Side-chain swaps in a minibinder for odorant binding protein 11

The target is odorant binding protein 11 from Spilomelinae moths.

Target sequence: MQRVAIILVVWCVGFISAEKPAVRLDKQKTLDIMQSLIQCVAETNVNPEVLIKMRNGDTFPDKVDSNVHKFVNCAFVKTGYGKKNGHVKAAKMVDLFPDNVKEQMKAVVEKCDSKDGKDPNETTYLFFKCFTEESPVHVVLE

Starting binder: SVAEQSRMLKAFFRLQQLLDADLKAMLAGDDSEESKEEIREKKRFNRRMARRQKRKFRRYARRNGGEQYAGFLN

Predicted starting complex, target first:
Amino acid sequence: MQRVAIILVVWCVGFISAEKPAVRLDKQKTLDIMQSLIQCVAETNVNPEVLIKMRNGDTFPDKVDSNVHKFVNCAFVKTGYGKKNGHVKAAKMVDLFPDNVKEQMKAVVEKCDSKDGKDPNETTYLFFKCFTEESPVHVVLE
Amino acid sequence: SVAEQSRMLKAFFRLQQLLDADLKAMLAGDDSEESKEEIREKKRFNRRMARRQKRKFRRYARRNGGEQYAGFLN
Repeated sequence: MQRVAIILVVWCVGFISAEKPAVRLDKQKTLDIMQSLIQCVAETNVNPEVLIKMRNGDTFPDKVDSNVHKFVNCAFVKTGYGKKNGHVKAAKMVDLFPDNVKEQMKAVVEKCDSKDGKDPNETTYLFFKCFTEESPVHVVLE
Repeated sequence: SVAEQSRMLKAFFRLQQLLDADLKAMLAGDDSEESKEEIREKKRFNRRMARRQKRKFRRYARRNGGEQYAGFLN
């Protein structure tokens, strides 16, 4: 049921993520991430219905339009967790999590960041998909 | 195509409405005036982005004929 990346998890509202322990972002980070996401929708010209589906907790399909790859890369870069080459700032991502899960999160981040797509946008999307599938915790707003 | 861009603009307005509702809920639960003002600023930002998208669409439609777009959100 749950397929959200750390950054896109801020759009999962309500009761969707009961299966995993939740990690909450503070209000200021939540507001900044919301702003970054709407900016990325405008910049990449991604179909905004994709974000509405993510907000509702819908499954994220294996095959997606290339604008979705661009959007995911934009979101990671703009929020400061992604690099322009499509890989992530691994240490910065691990720092989001409580100490009791940092080693687990480090392992997941390293595994998922080892994937290379055909370009930076696909590379970030492969990380995003891998992380949402492999993460032992779920990031929520508030 | 212009038809696709029109559907995407409508979806953008729907997204803006959902975000506005989320921000209203946060505003109602917040005691701090500094935090409330920040939430109000984010609502204004989202509305500006929606207006920017509308203008972008109008420009695109004019370049690609324009004959079919009389009155779309004007």

All structures and outcomes here are computed, with each verdict resting on a score for the predicted interface and none on an experiment.

The first variant makes the swaps A11G and K42L. In the starting binder, which serves as the parent sequence, A11 on helix 1 rests on target P48 and E49, while K42 on helix 2 lies against target L31 and hydrogen-bonds to Q35. Computed binding goes down. G11 only grazes P48, and L42 adds target M34 but cannot form the hydrogen bond. Glycine removes packing and tends to loosen helices, so it is a plausible cause, though either swap could contribute.

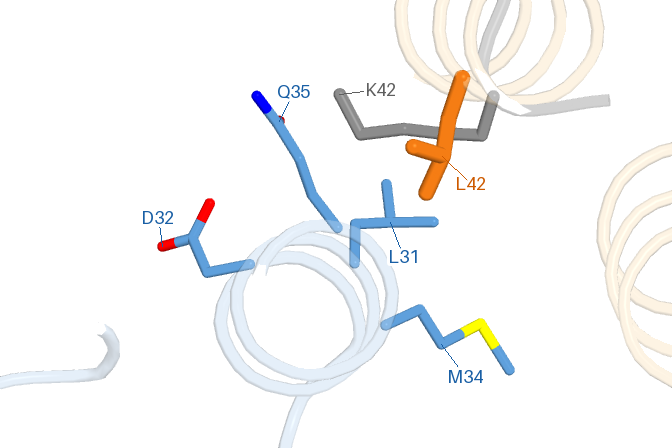
K42L near target L31, M34 and Q35, with the old side chain gray, the new one orange and target residues blue. The close-ups each come from a single predicted structure, whose polar contacts are dashed; the text counts only contacts that most of the models share.

I39V and F45M both alter helix 2, where I39 touches target L31 and F45 covers Q35, I38 and Q39. This variant is a poorer predicted binder. V39 has no steady partner and M45 keeps only Q35, so thinner packing may explain the drop.

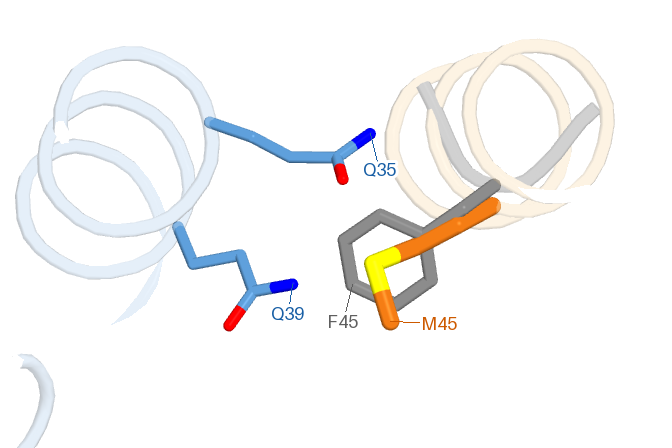
F45M by target Q35 and Q39, with the old binder overlaid on the new pose.

R14E is paired with K42L. R14, on helix 1, just brushes target I52, and K42 meets L31 and Q35. Computed binding falls sharply, and no reliable pose emerges. Reversing the charge at 14 might repel nearby target E49, but there are no trustworthy contacts to check.

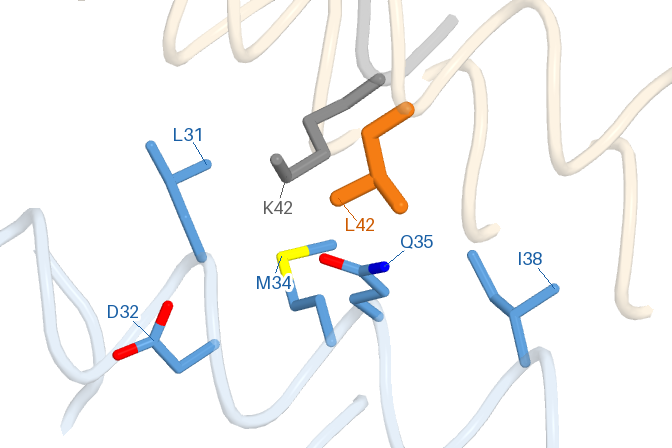
K42L with target L31, M34, Q35 and I38.

E38D and Q53N each shorten a helix 2 side chain. Binder E38 hydrogen-bonds to target Q28, touches L31 and sits near the like-charged D32, while Q53 rests on target A42. The variant is far inferior by the score, with its placement uncertain. Shorter side chains may miss their partners while leaving the charge conflict in place.

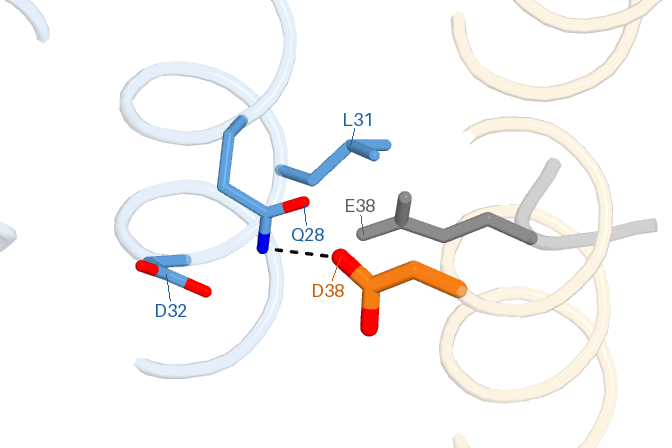
E38D with target Q28, L31 and D32.

Next come L15E and N46L. L15, on helix 1, packs against target L51 and I52, and N46, on helix 2, against target I38. The result is a much poorer predicted binder that fails to dock convincingly. Burying a carboxylate among hydrophobic residues is costly, which makes L15E the likelier cause.

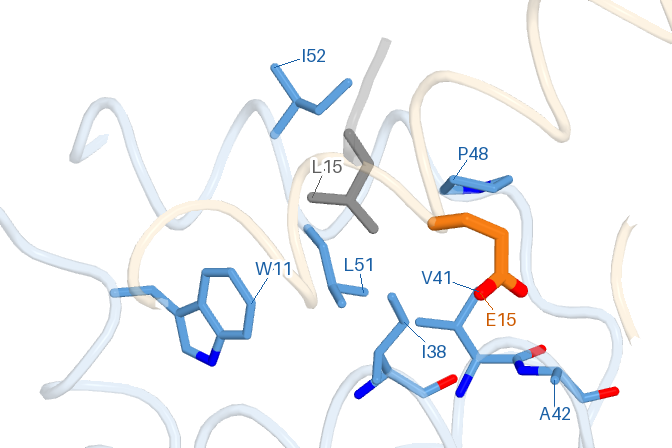
L15E among target I38, V41, L51 and I52, with the variant overlaid on the parent's pose.

L15I and I39M exchange one hydrophobic residue for another at the contacts with target L51 and I52, and with L31, respectively. Computed binding drops steeply, leaving no dependable pose. Isoleucine branches close to the backbone and may fit poorly at 15, although I39M cannot be cleared.

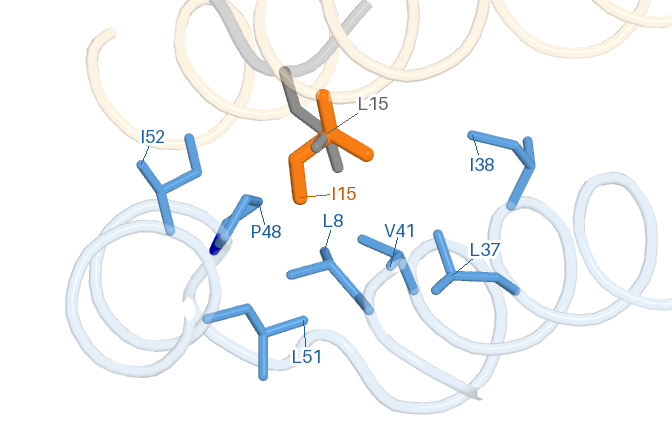
L15I among target L37, I38, V41, L51 and I52.

L18I and D22W change helix 1, where L18 leans on target I52 and D22 forms a salt bridge with target R55. By the score this variant is far inferior, and its binding mode is unresolved. Tryptophan cannot keep the salt bridge and adds considerable bulk, either of which could matter, as could the new shape at 18.

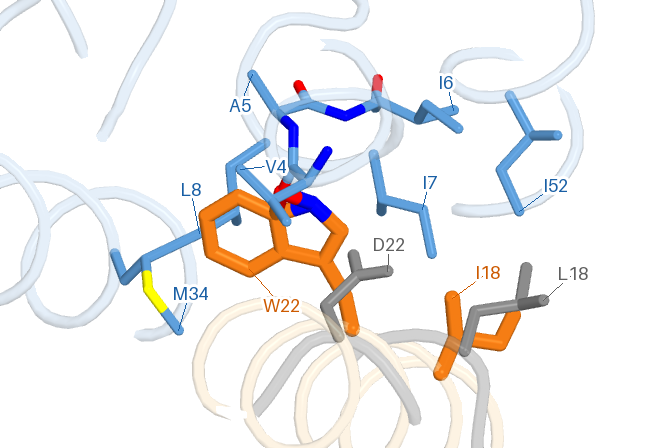
D22W and L18I with target I7, L8, M34 and I52.

F12Y and F45T alter an aromatic residue on each helix. F12 sits on target I38, V41 and P48, and F45 on Q35, I38 and Q39. Computed binding is essentially unchanged, so the parent stays. The pose shifts: Y12 trades P48 for A42, T45 keeps only Q35, and binder L15 and Q16 pick up target I38. These gains may offset the losses, which include the salt bridge from binder D30 to target K27.

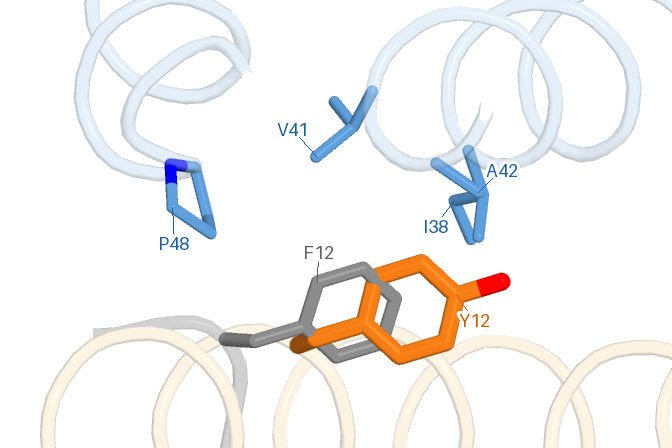
F12Y with target I38, V41, A42 and P48.

F45D comes with M49I on helix 2. F45 spans target Q35, I38 and Q39, whereas M49 only skims I38, Q39 and A42. Computed binding goes down. In a shifted pose, I49 settles on Q39, D45 hardly reaches Q35, and binder D30 loses its salt bridge. Since threonine was tolerated at 45 in another pairing, losing the ring is probably not the whole story, and the charge may contribute.

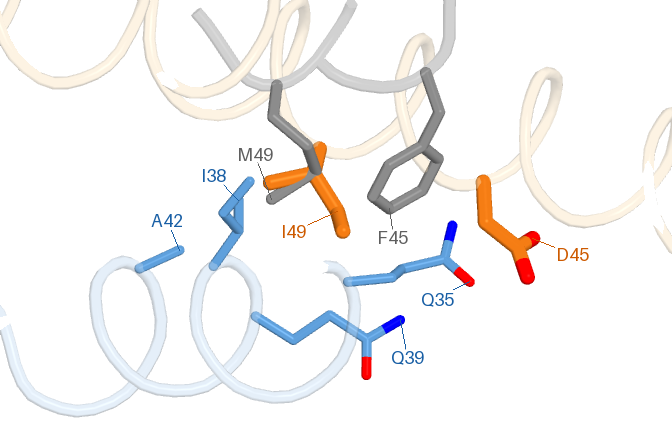
M49I and F45D with target Q35, I38, Q39 and A42.

E38L and E41R replace two acids on helix 2. E38 contacts target Q28 and L31 close to the acidic D32, and E41 has no steady partner. This is a much better predicted binder and becomes the parent sequence. L38 packs against target K27, Q28 and L31, while R41 lies on L31 and forms a salt bridge with D32. Turning repulsion into attraction while covering L31 probably explains the gain, though the two swaps cannot be credited separately.

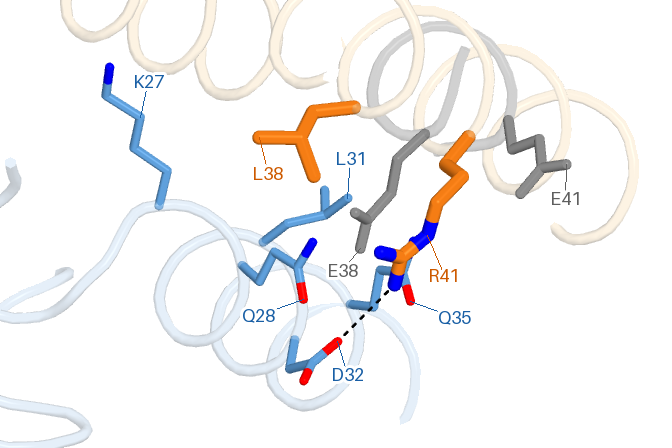
E38L and E41R with target K27, Q28, L31 and D32.

L15F and K42L are made on this new parent, in which L15 touches target W11, I38 and I52, and K42 touches only L31. Computed binding goes up, and both swaps are carried forward. F15 reaches target L37, I38, V41, L51 and I52, and L42 covers L31 and M34. The ring appears to fill the hydrophobic patch between two target helices more fully. K42L appeared in two unfavorable pairs earlier, but here it has no hydrogen bond to Q35 to give up, so its effect may depend on context.

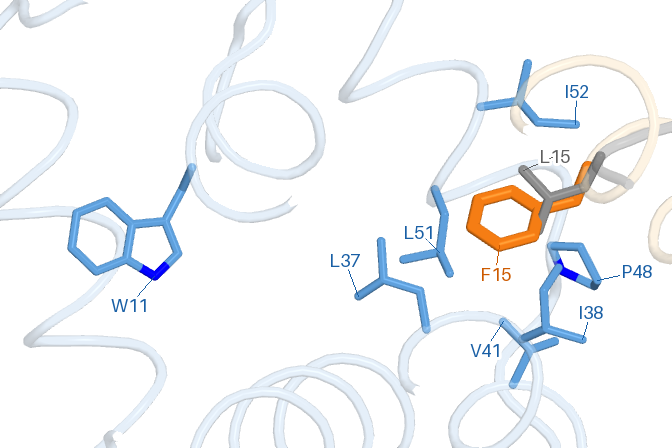
L15F among target L37, I38, V41, L51 and I52.

The following variant carries L27M and L38K. Binder L27, on helix 1, touches target K27 and L141, and binder L38 touches K27 and L31. It is far inferior by the score. K38 gains a hydrogen bond to Q28 and a salt bridge with D32, but M27 finds no steady partner and binder F15 loses target L37 and V41. The new polar contacts apparently do not repay the lost packing.

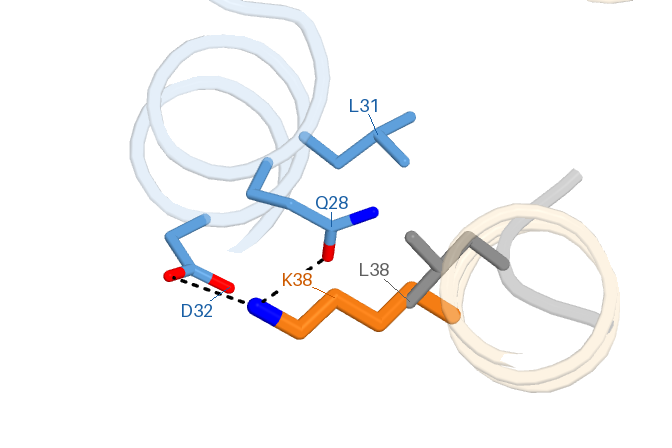
L38K with target Q28, L31 and D32, the old binder overlaid on the new pose.

F15I is combined with S35D. F15 occupies the patch around target I38 and L51, and S35, on helix 2, hydrogen-bonds to target K27. Computed binding goes down heavily, and no credible pose remains. Both variants with isoleucine at 15 fare this way, suggesting that shape matters there, although neither isolates the swap.

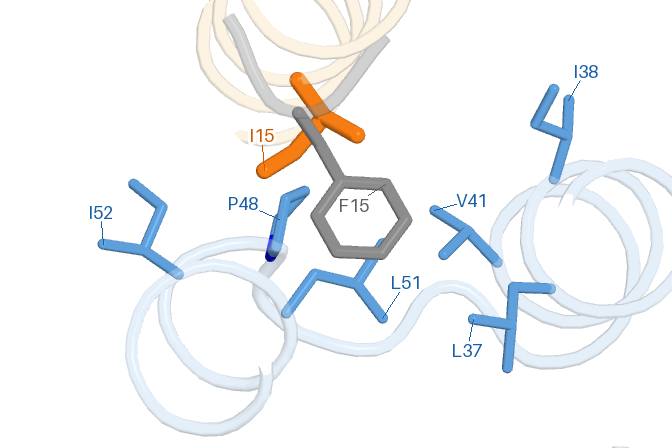
F15I among target L37, I38, V41, L51 and I52.

D30S and E34D lie in the binder's connecting loop and early in helix 2. D30 forms a salt bridge with target K27, which E34 only brushes. The variant is a far poorer predicted binder, without a settled placement. Loss of the bridge, or a change in the loop's shape, could be responsible.

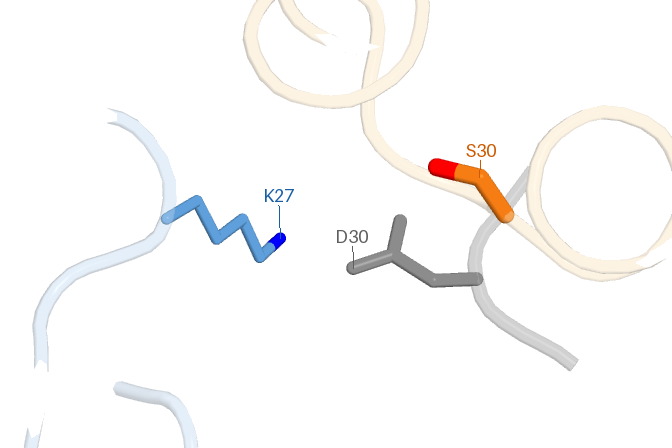
D30S by target K27, with the variant overlaid on the parent's pose.

L18F and L19K replace adjacent leucines on helix 1, the first resting on target I52 and R55 and the second on I38. Computed binding drops sharply, and the pose becomes unreliable. Lysine brings a charge to a hydrophobic contact, and phenylalanine may crowd its neighbors.

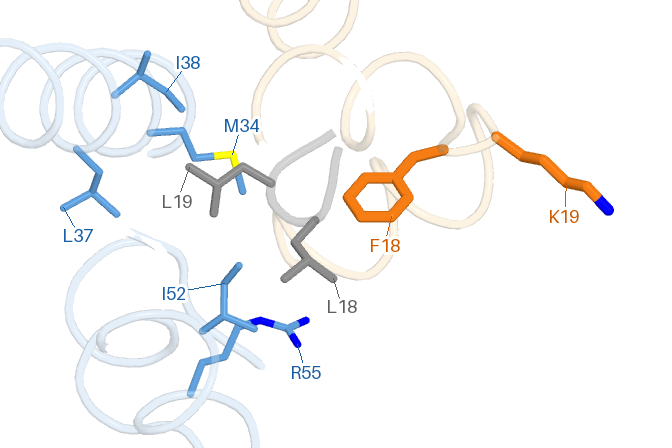
L18F and L19K with target M34, I38, I52 and R55, the variant overlaid on the parent's pose.

D22F and N46D act on the salt bridge to target R55 and on a glancing contact with target I38, respectively. By the score, the variant is much inferior. F22 packs on target M34 and D46 still only grazes I38, while binder F15 loses L51 and L42 loses M34. As with tryptophan, a ring at 22 seems a poor exchange for the charge pair, though the added acid at 46 may also hurt.

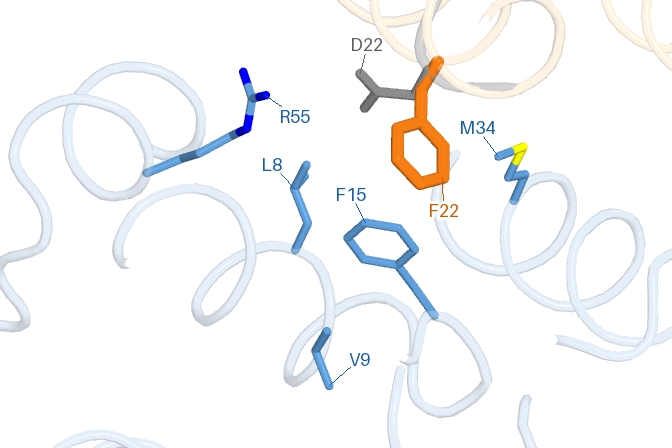
D22F with target L8, M34 and R55.

R14K and D30A change two salt-bridging residues: in the current parent, R14 pairs with target E49 and D30 with target K27. This is a much poorer predicted binder, and its docking is uncertain. Lysine keeps the charge while alanine removes it, which points toward D30A, though arginine's reach may also matter.

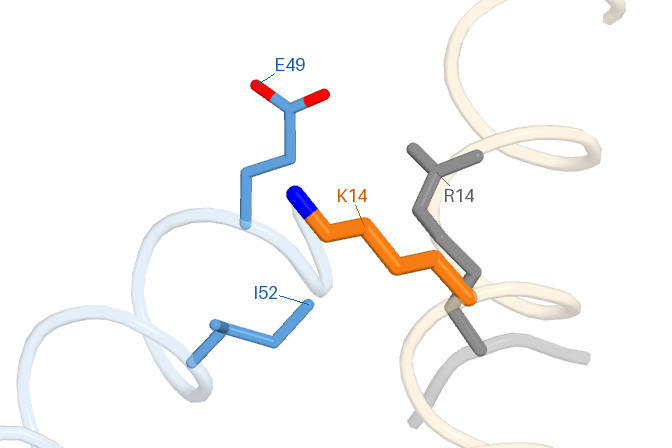
R14K with target E49 and I52.

F45Y and K56R are both on helix 2, where F45 lies across target Q35, I38 and Q39, and K56 hydrogen-bonds to target N45. Computed binding holds about level, and the parent is retained. Y45 gives up Q39 but hydrogen-bonds to the backbone of Q35, while R56 only skims A42 and N45. Small gains and losses may cancel.

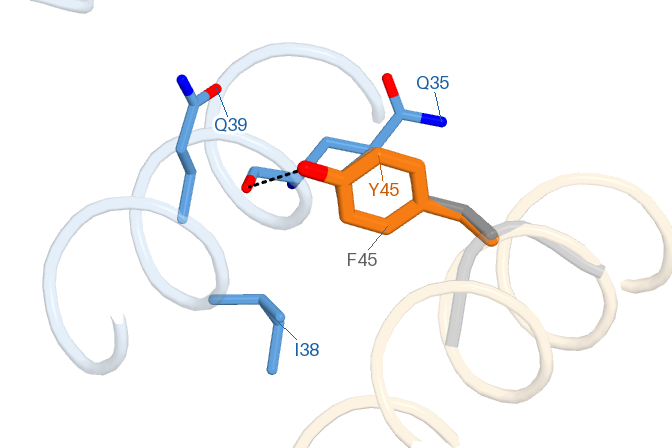
F45Y with target Q35, I38 and Q39.

E34Q and N46S change helix 2 residues that lightly touch target K27 and I38, respectively. The variant is comparable by the score and is not adopted. Both contacts remain slight, suggesting that these positions contribute little directly. That indirectly strengthens the suspicion on D30S and D22F in the earlier pairs.

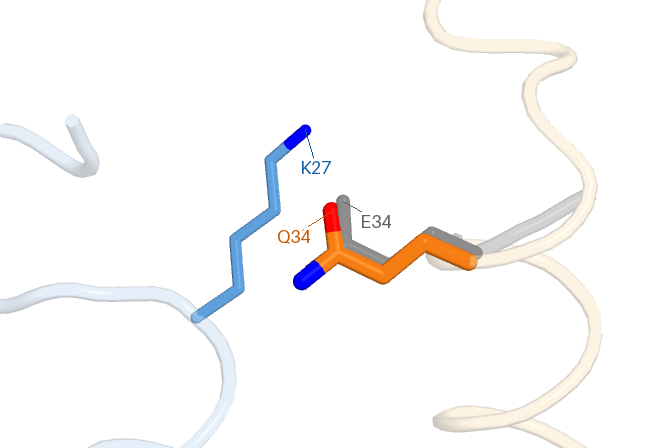
E34Q beside target K27.

The best design overall carries L15F, E38L, E41R and K42L. It is a far better predicted binder than the start, and its interface is modelled with confidence.

Final binder: SVAEQSRMLKAFFRFQQLLDADLKAMLAGDDSEESKELIRRLKRFNRRMARRQKRKFRRYARRNGGEQYAGFLN

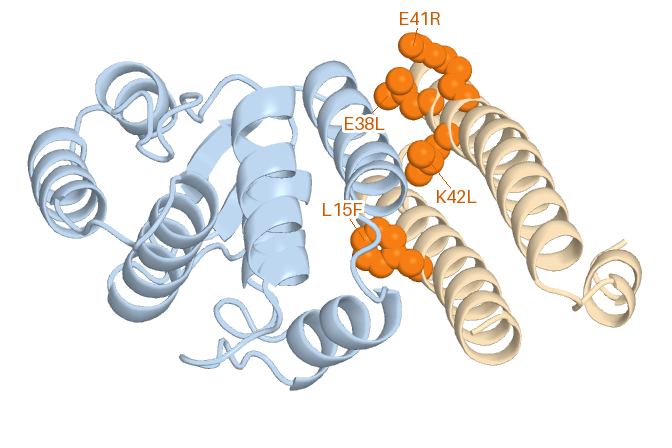
The final complex, with the target pale blue, the binder pale orange and side chains that differ from the start as orange spheres.

For this target, the predictions favor hydrophobic cover of two areas. The patch formed by target L37, I38, V41, L51 and I52 suits phenylalanine at binder position 15, supported by F12, L18 and L19. The surface around target L31 and M34 suits leucines at 38 and 42, with binder M26 and L27 extending the packing to target L141. Arginine at 41 accompanies the largest predicted gain, although in the final model it bonds to target Q28 and packs on L31 instead of bridging to D32.

Around this core, the predictions favor keeping the charge pairs of binder R14, D22 and D30 with target E49, R55 and K27. Positions 34, 45, 46 and 56 tolerate some mild polar changes. The choices to avoid, each inferred from paired swaps, are acids near target D32, charges at 15, 19 or 38, isoleucine at 15, aromatic rings at 22 and glycine at 11.